# Designing a nanobody against a Paenibacillus carrier domain-containing protein

Target, the carrier domain-containing protein (possibly one domain of it): MNREEIERKVTAIVAQLLGTPDVERSVRLLGPQGVLDSVTVVRLIVWLEQEFQTTFDEEDLLIESLSSVDHIVRFIEERVSLPHGADSGRNN

Starting nanobody (both chains are numbered sequentially, with no antibody scheme): QVQLQESGGGLVQAGGSLRLSCVASGRTVSDYYLVWFRQAPGKERKFVAAINDGITLYAESVKGRFTISRDNAKNTVHLQMNSLKPEDTAVYYCHSIDRGSLEEYWGKGTQVTVSS

Co-folded model of the target and the binder:
């Protein structure tokens, strides 16, 4: 799975959760200034796990790692390009 | 179909403890992402804690005070709440999302009131 495909899938998930056809890649999704409420954040995590056939752990769910479409795309690209587990780059 | 039923709420003094339970019927709890949310009057529901396949997550405001755990044999998830504060006063909801179908289920909630 290449970066363009990952980007399309992540953007589609986020667009559906936000109810808009277009999503700015750098908009903050998570945290106190994020546009998603707590329930929608849980949906985002579950939908990403289903789409990419992976399971996030506590280190993966650090707010900065999944804080925007851009961050999510990079995070997913690292996981699908490498065996899951001890990737030291997860925190950014 | 899954039904979620919360229990264990009540009135407690600040500094006290309560243990909430969420019993899932219809499917095993290990097949679902199980989440506790809470909602104070006039506010949005806020994430409290989640458990998925042994992995646990906590809101920063409850880390070190709350512990989520599950008993797969009883299809039950627990939330142990220690060192309770008046700001923990809310209706606590059990929520699940089936990872395969993405279907969502909510319990009816249990009231927790922490008096100062």
């Amino acid at each position: 799975m290449n970066r363009e495909e990952i980007e399309r899938k992540v953007t589609a998930i986020v667009a559906q959760l936000l109810g808009t056809p277009d999503v700015e890649r750098s908009v903050r999704l998570l945290g106190p200034q994020g546009v998603l409420d707590s329930v929608t954040v849980v949906r985002l995590i579950v939908w990403l796990e289903q789409e990419f056939q992976t399971t996030f752990d506590e280190e993966d769910l650090l707010i900065e790692s999944l804080s925007s479409v851009d961050h999510i795309v990079r995070f997913i690209e690292e996981r699908v390009s490498l065996p899951h587990g001890a990737d030291s780059g997860r925190n950014n | 179909q899954v039904q979620l039923q919360e229990s264990g709420g009540g009135l407690v003094q600040a500094g006290g403890s309560l243990r909430l339970s969420c019993v899932a019927s219809g499917r095993t709890v290990s097949d679902y992402y199980l989440v506790w949310f809470r909602q104070a009057p006039g506010k949005e529901r806020k994430f409290v804690a989640a458990i998925n396949d042994g992995i646990t997550l906590y809101a920063e405001s409850v880390k070190g005070r709350f512990t989520i755990s599950r008993d797969n044999a009883k299809n039950t998830v627990h939330l142990q709440m220690n060192s309770l504060k008046p700001e923990d006063t809310a209706v606590y909801y059990c929520h699940s999302i089936d990872r395969g179908s993405l279907e969502e289920y909510w319990g009816k909630g249990t009231q927790v009131t922490v008096s100062s």

Every structure and outcome here is a computed prediction, not an experimental measurement.

## Variant 1

What does Y33W, in the nanobody's CDR1, do to the design?

Prediction: It ranks far worse than the parent, meaning the best design so far, which here is the starting sequence. Y33 rests against the target's I45 and V46, but with tryptophan there is no reliable model of the complex. The larger ring system may not fit against this helix. Tyrosine stays.

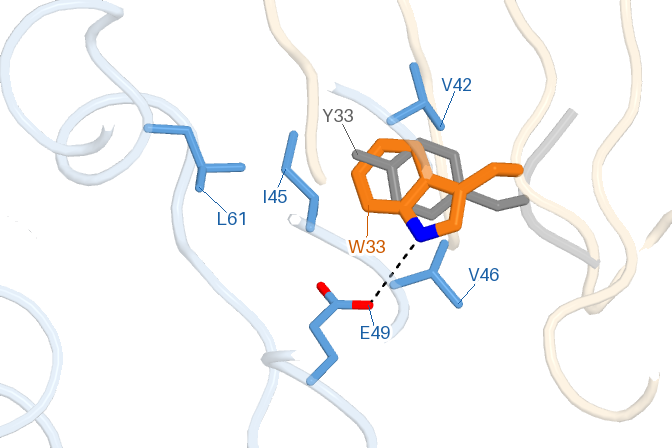
Y33W near target V42, I45, V46, E49 and L61, with the old side chain gray, the new one orange and target residues blue. In every panel, a dashed line is a polar contact in that particular model; the description keeps to bonds found in a majority of the models.

## Variant 2

How does T56L, in CDR2, compare with the parent?

Prediction: This variant ranks worse and is dropped. Threonine and leucine both only graze the target's E58, so the extra hydrocarbon adds no packing. Elsewhere, the nanobody's framework residue K63 loses its salt bridge to E58. That may account for the decline, although the contacts do not show how leucine causes it.

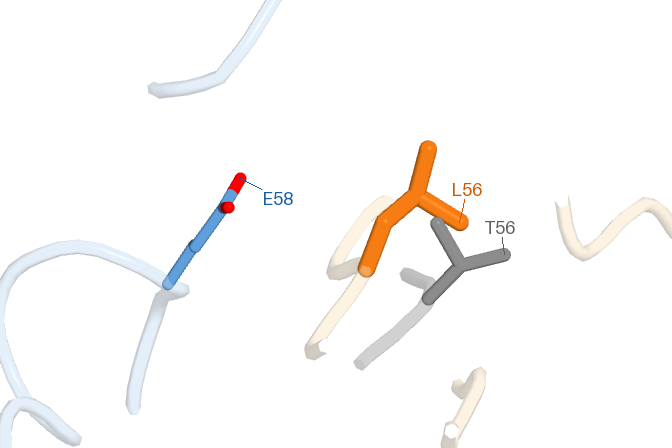
T56L beside target E58.

## Variant 3

What happens with G100R, in CDR3?

Prediction: The design ranks far worse, so glycine is kept. G100 lies just within reach of the target's Q50, whereas the arginine variant has no dependable binding pose. Glycine takes little room and allows backbone angles that other residues resist, and the loop may need either property.

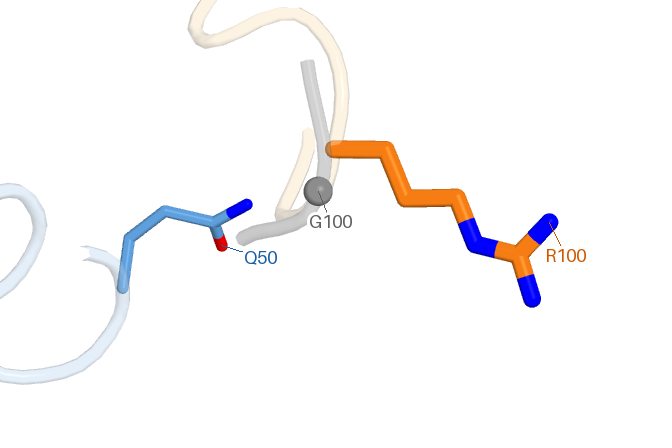
G100R beside target Q50.

## Variant 4

How does the nanobody fare with Y33L in CDR1?

Prediction: Leucine ranks far worse and is set aside. The tyrosine's packing against target I45 and V46 gives way to an uncertain pose. Both leucine and tryptophan are hydrophobic, so that property alone seems insufficient. The site may require tyrosine's shape, its hydroxyl or both.

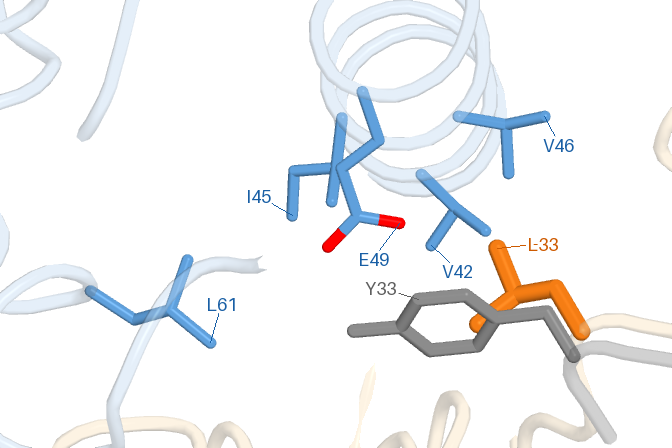
Y33L among target V42, I45, V46, E49 and L61.

## Variant 5

What is the effect of I97M, in CDR3?

Prediction: It ranks worse, leaving the parent unchanged. I97 sits against V42, R43 and V46 on a target helix, and with methionine the nanobody cannot be placed with confidence. A flexible, unbranched chain may fill this spot less snugly than compact isoleucine.

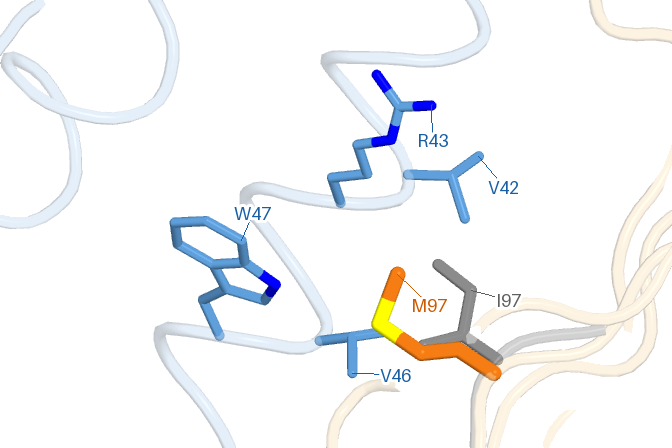
I97M with target V42, R43, V46 and W47.

## Variant 6

Where does I55R, in CDR2, leave the design?

Prediction: It ranks better and becomes the parent. Isoleucine lies against the target's D57, a hydrophobic group beside a charged one. Arginine instead forms a salt bridge with target E49, packs against T55 and donates a hydrogen bond to the backbone of F56. Its long chain and positively charged tip appear well suited to this acidic junction of helix and loop.

Other nanobody contacts change too. Y33 leaves target I45 to pack against and hydrogen-bond with E49, and framework F47 now meets target V42. The gain may reflect this wider adjustment as well as the arginine's own contacts.

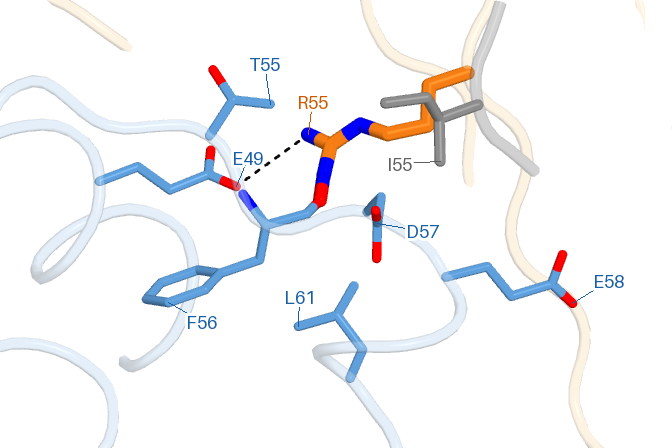
I55R with target E49, T55, F56, D57, E58 and L61.

## Variant 7

How does I97L, in CDR3, perform on this parent?

Prediction: The two designs rank about the same, and isoleucine stays. In the parent, I97 contacts target R43 and V46; leucine keeps both and also reaches V42. The nanobody's R99 gains packing with target V46 and E49, while its F47 loses V42. These changes may offset each other, and either branched isomer seems to fit.

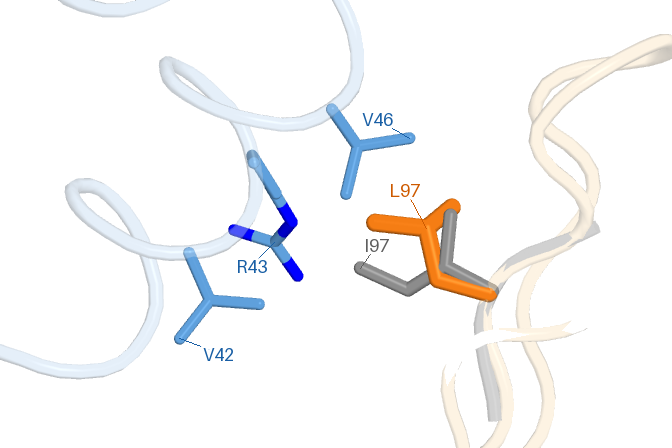
I97L against target V42, R43 and V46.

## Variant 8

What comes of L102K, in CDR3?

Prediction: The ranking is essentially unchanged, so the substitution is not adopted. Leucine lies against target W47 and Q50, and lysine retains only W47. Its hydrocarbon stem can plausibly stand in for leucine on the aromatic ring. The nanobody's R55 also loses its salt bridge to target E49 without an evident penalty, a caution against judging a design by any single contact.

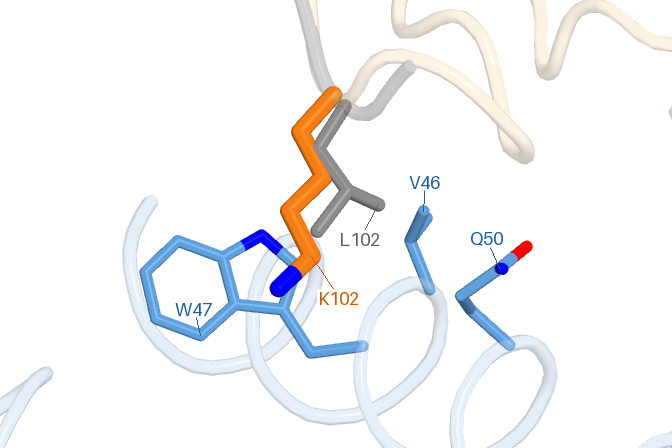
L102K near target V46, W47 and Q50.

## Variant 9

How does T56V, in CDR2, measure up?

Prediction: It ranks level with the parent, which keeps threonine. The faint contact with target E58 disappears, and valine has no consistent partner on the target. Valine nearly matches threonine in shape but lacks the hydroxyl. Given the earlier result for leucine, a small, beta-branched side chain may matter more here than polarity.

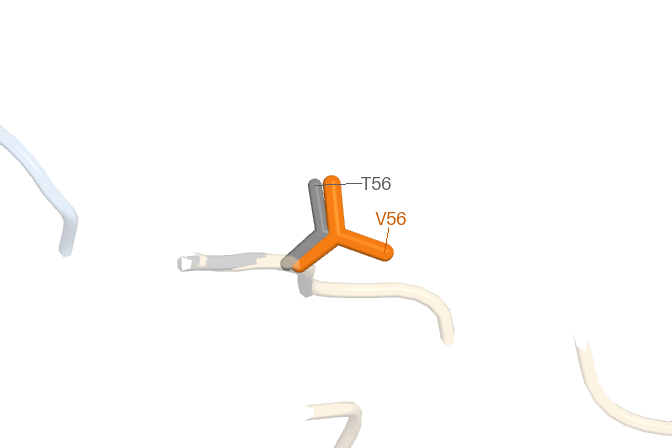
T56V, with no target residue close enough to be drawn.

## Variant 10

What does L102W, in CDR3, bring?

Prediction: This design ranks far worse and is discarded. Tryptophan keeps leucine's contact with target W47 but not with Q50. The nanobody's N52 gains a hydrogen bond to target E49, while its Y33 stops packing against that residue. Since lysine also gives up Q50 and is tolerated, a likelier cause is that the bulky, rigid ring disturbs the surrounding fit.

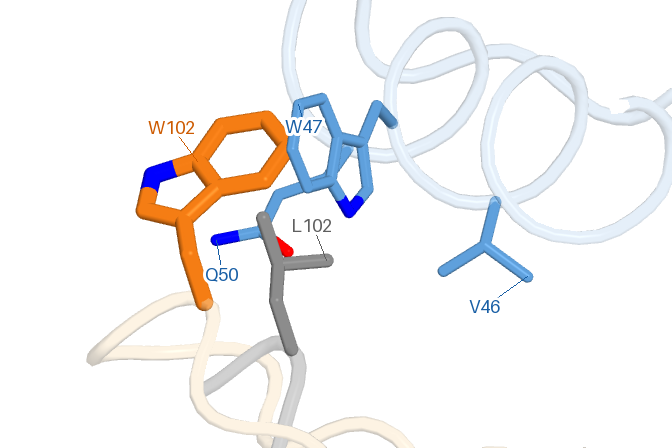
L102W near target V46, W47 and Q50.

## Variant 11

How does the design respond to E104S, in CDR3?

Prediction: With serine it ranks far worse, and glutamate remains. E104 both packs against the target's R43 and forms a salt bridge with it. Serine is short and neutral, and hardly reaches the arginine. The pairing appears important, though this substitution removes length and charge together and cannot separate their effects.

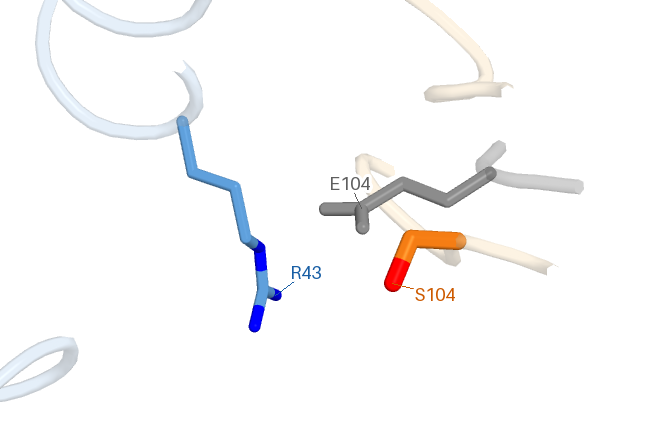
E104S opposite target R43.

## Variant 12

What follows from L102S, in CDR3?

Prediction: The variant ranks far worse, so leucine is retained. Packing against target W47 and Q50 shrinks to a glancing contact with W47. The nanobody's R55 gains a hydrogen bond to target T55 but loses its links to E49 and the F56 backbone. Taken together, the substitutions at position 102 suggest a need for enough aliphatic chain to cover W47, without tryptophan's bulk.

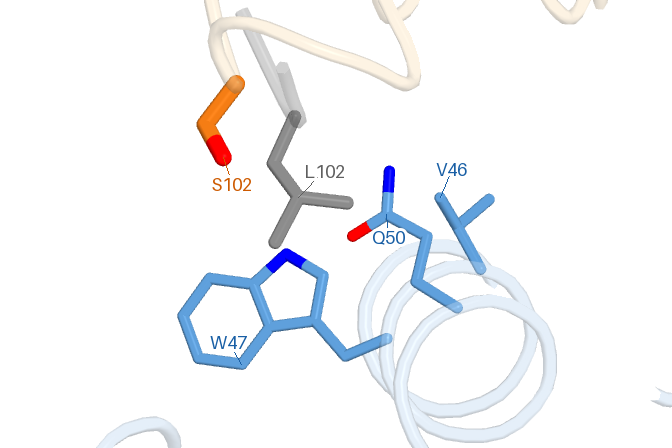
L102S near target V46, W47 and Q50.

## Variant 13

What does I97M do in CDR3 when the parent carries R55?

Prediction: Again it ranks worse and is left out. Methionine keeps isoleucine's contacts with target R43 and V46, so the visible losses lie elsewhere. The nanobody's F47 leaves target V42, and its R55 loses both the E49 salt bridge and the hydrogen bond to the F56 backbone. With isoleucine and leucine both accommodated, a branched side chain may help seat the nanobody on the helix.

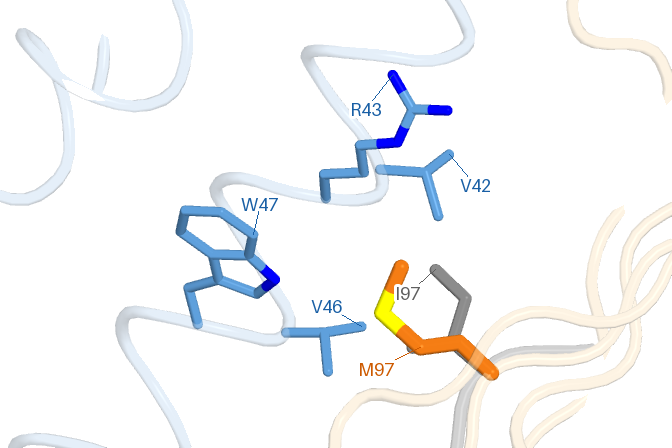
I97M with target V42, R43, V46 and W47.

## Variant 14

How does L57F, in CDR2, affect the ranking?

Prediction: Phenylalanine ranks better and is carried forward with R55 in the new parent. Leucine packs against target E58 and L61. The aromatic ring keeps both and extends to F56 and D57 in the adjoining target loop. Its broad, flat face probably covers this patch more fully, and no other contacts are gained or lost.

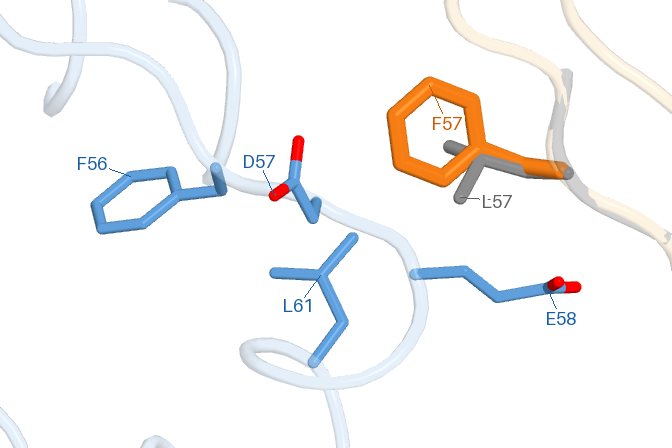
L57F against target F56, D57, E58 and L61.

## Variant 15

What is the result of V29F, in CDR1?

Prediction: It ranks on a par with the parent and is not taken up. Neither valine nor phenylalanine makes lasting contact with the target, so the added ring seems to have nothing there to cover. The nanobody's I97 loses contact with target V42, at no apparent cost.

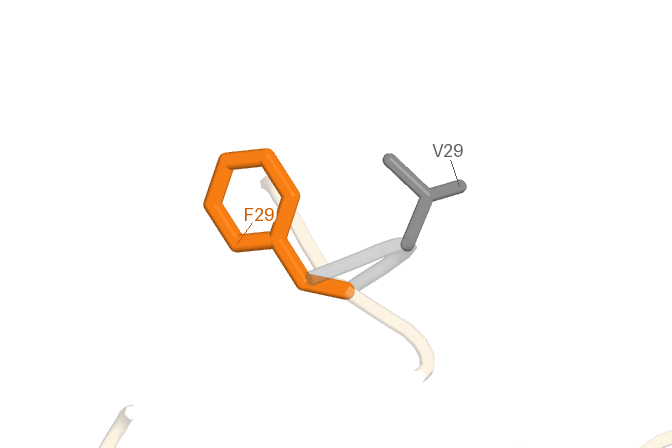
V29F, with no target residue near enough to be shown.

## Variant 16

How does R55L, in CDR2, compare?

Prediction: Leucine ranks worse, and arginine stays. The salt bridge to target E49, the packing against T55 and the hydrogen bond to the F56 backbone all go. Leucine rests on D57 instead, as the original isoleucine does. The nanobody's R99 also trades a hydrogen bond to the target's T54 backbone for one to T55. Arginine outranks both hydrophobic residues, which suggests that this site rewards reach, positive charge and hydrogen-bond donors.

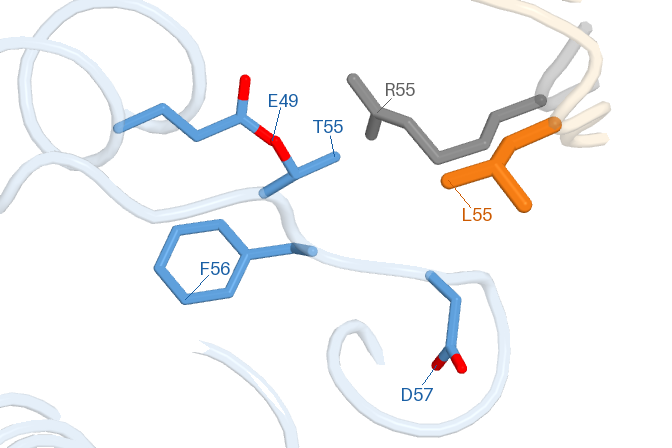
R55L with target E49, T55, F56 and D57.

## Variant 17

What does Y33G, in CDR1, do to this parent?

Prediction: The result ranks far worse and is not kept. Here Y33 packs against target V46 and E49 and hydrogen-bonds to E49. Glycine removes the whole side chain, and no trustworthy pose emerges. A gap in the interface is a plausible cause, perhaps along with a looser backbone.

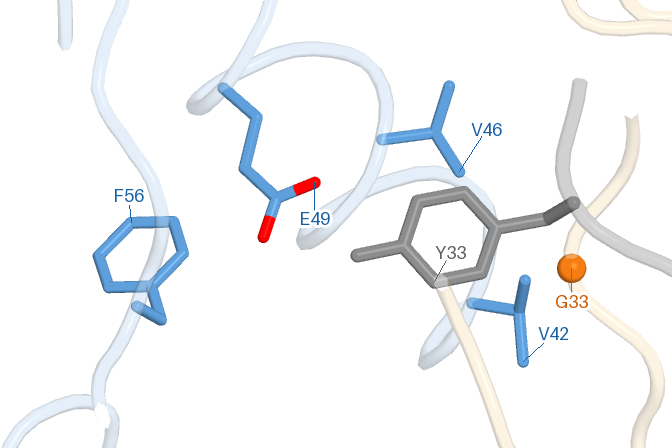
Y33G near target V42, V46, E49 and F56.

## Variant 18

And what of Y33S, in CDR1?

Prediction: Serine ranks far worse, so the parent stands. It only brushes target V46 and makes none of tyrosine's contacts with E49. The nanobody also loses the backbone hydrogen bond from Y58 to target E58, the packing of I97 against V42, and the hydrogen bond from R99 to the T54 backbone. A hydroxyl alone appears inadequate without the ring that fills the space and carries it toward E49.

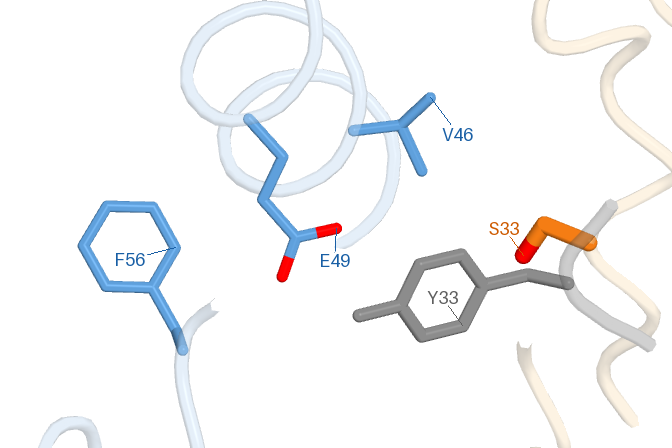
Y33S near target V46, E49 and F56.

## The resulting design

The best design overall carries I55R/L57F. It ranks far better than the starting nanobody, and its interface is predicted with confidence.

Final sequence: QVQLQESGGGLVQAGGSLRLSCVASGRTVSDYYLVWFRQAPGKERKFVAAINDGRTFYAESVKGRFTISRDNAKNTVHLQMNSLKPEDTAVYYCHSIDRGSLEEYWGKGTQVTVSS

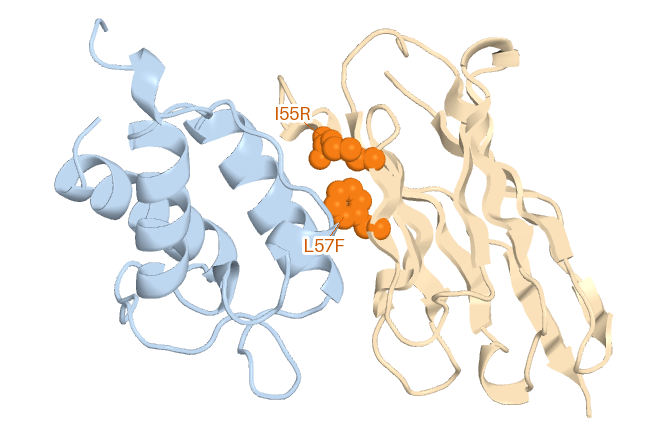
The whole final complex, with the target pale blue, the nanobody pale orange and the side chains changed by I55R/L57F as orange spheres.

## What this target wants from a binder

The predictions favor hydrophobic cover for the target helix bearing S38, V39, V42 and V46. The nanobody's V35, F37, F47 and W106 supply much of it, though none is varied here. Alongside them, position 33 favors tyrosine over every replacement tried, probably for its fit against target V46 and E49. Position 97 favors isoleucine or leucine, and position 102 accepts leucine or lysine against target W47.

Around this core, the models favor complementary charges: glutamate at nanobody position 104 for target R43, and arginine at 55 for target E49 and the nearby loop backbone. In the final model, the nanobody's R99 also pairs with target E49, and its K63 with E58, though neither is tested directly. At position 57, phenylalanine is preferred to leucine for covering target F56, D57, E58 and L61.

The predictions argue against replacing the nanobody's Y33, and against leucine at 55 or 56, methionine at 97, arginine at 100, tryptophan or serine at 102, and serine at 104. Added bulk is favored at 57, where it meets more of the target, but brings nothing at 29, where it meets none.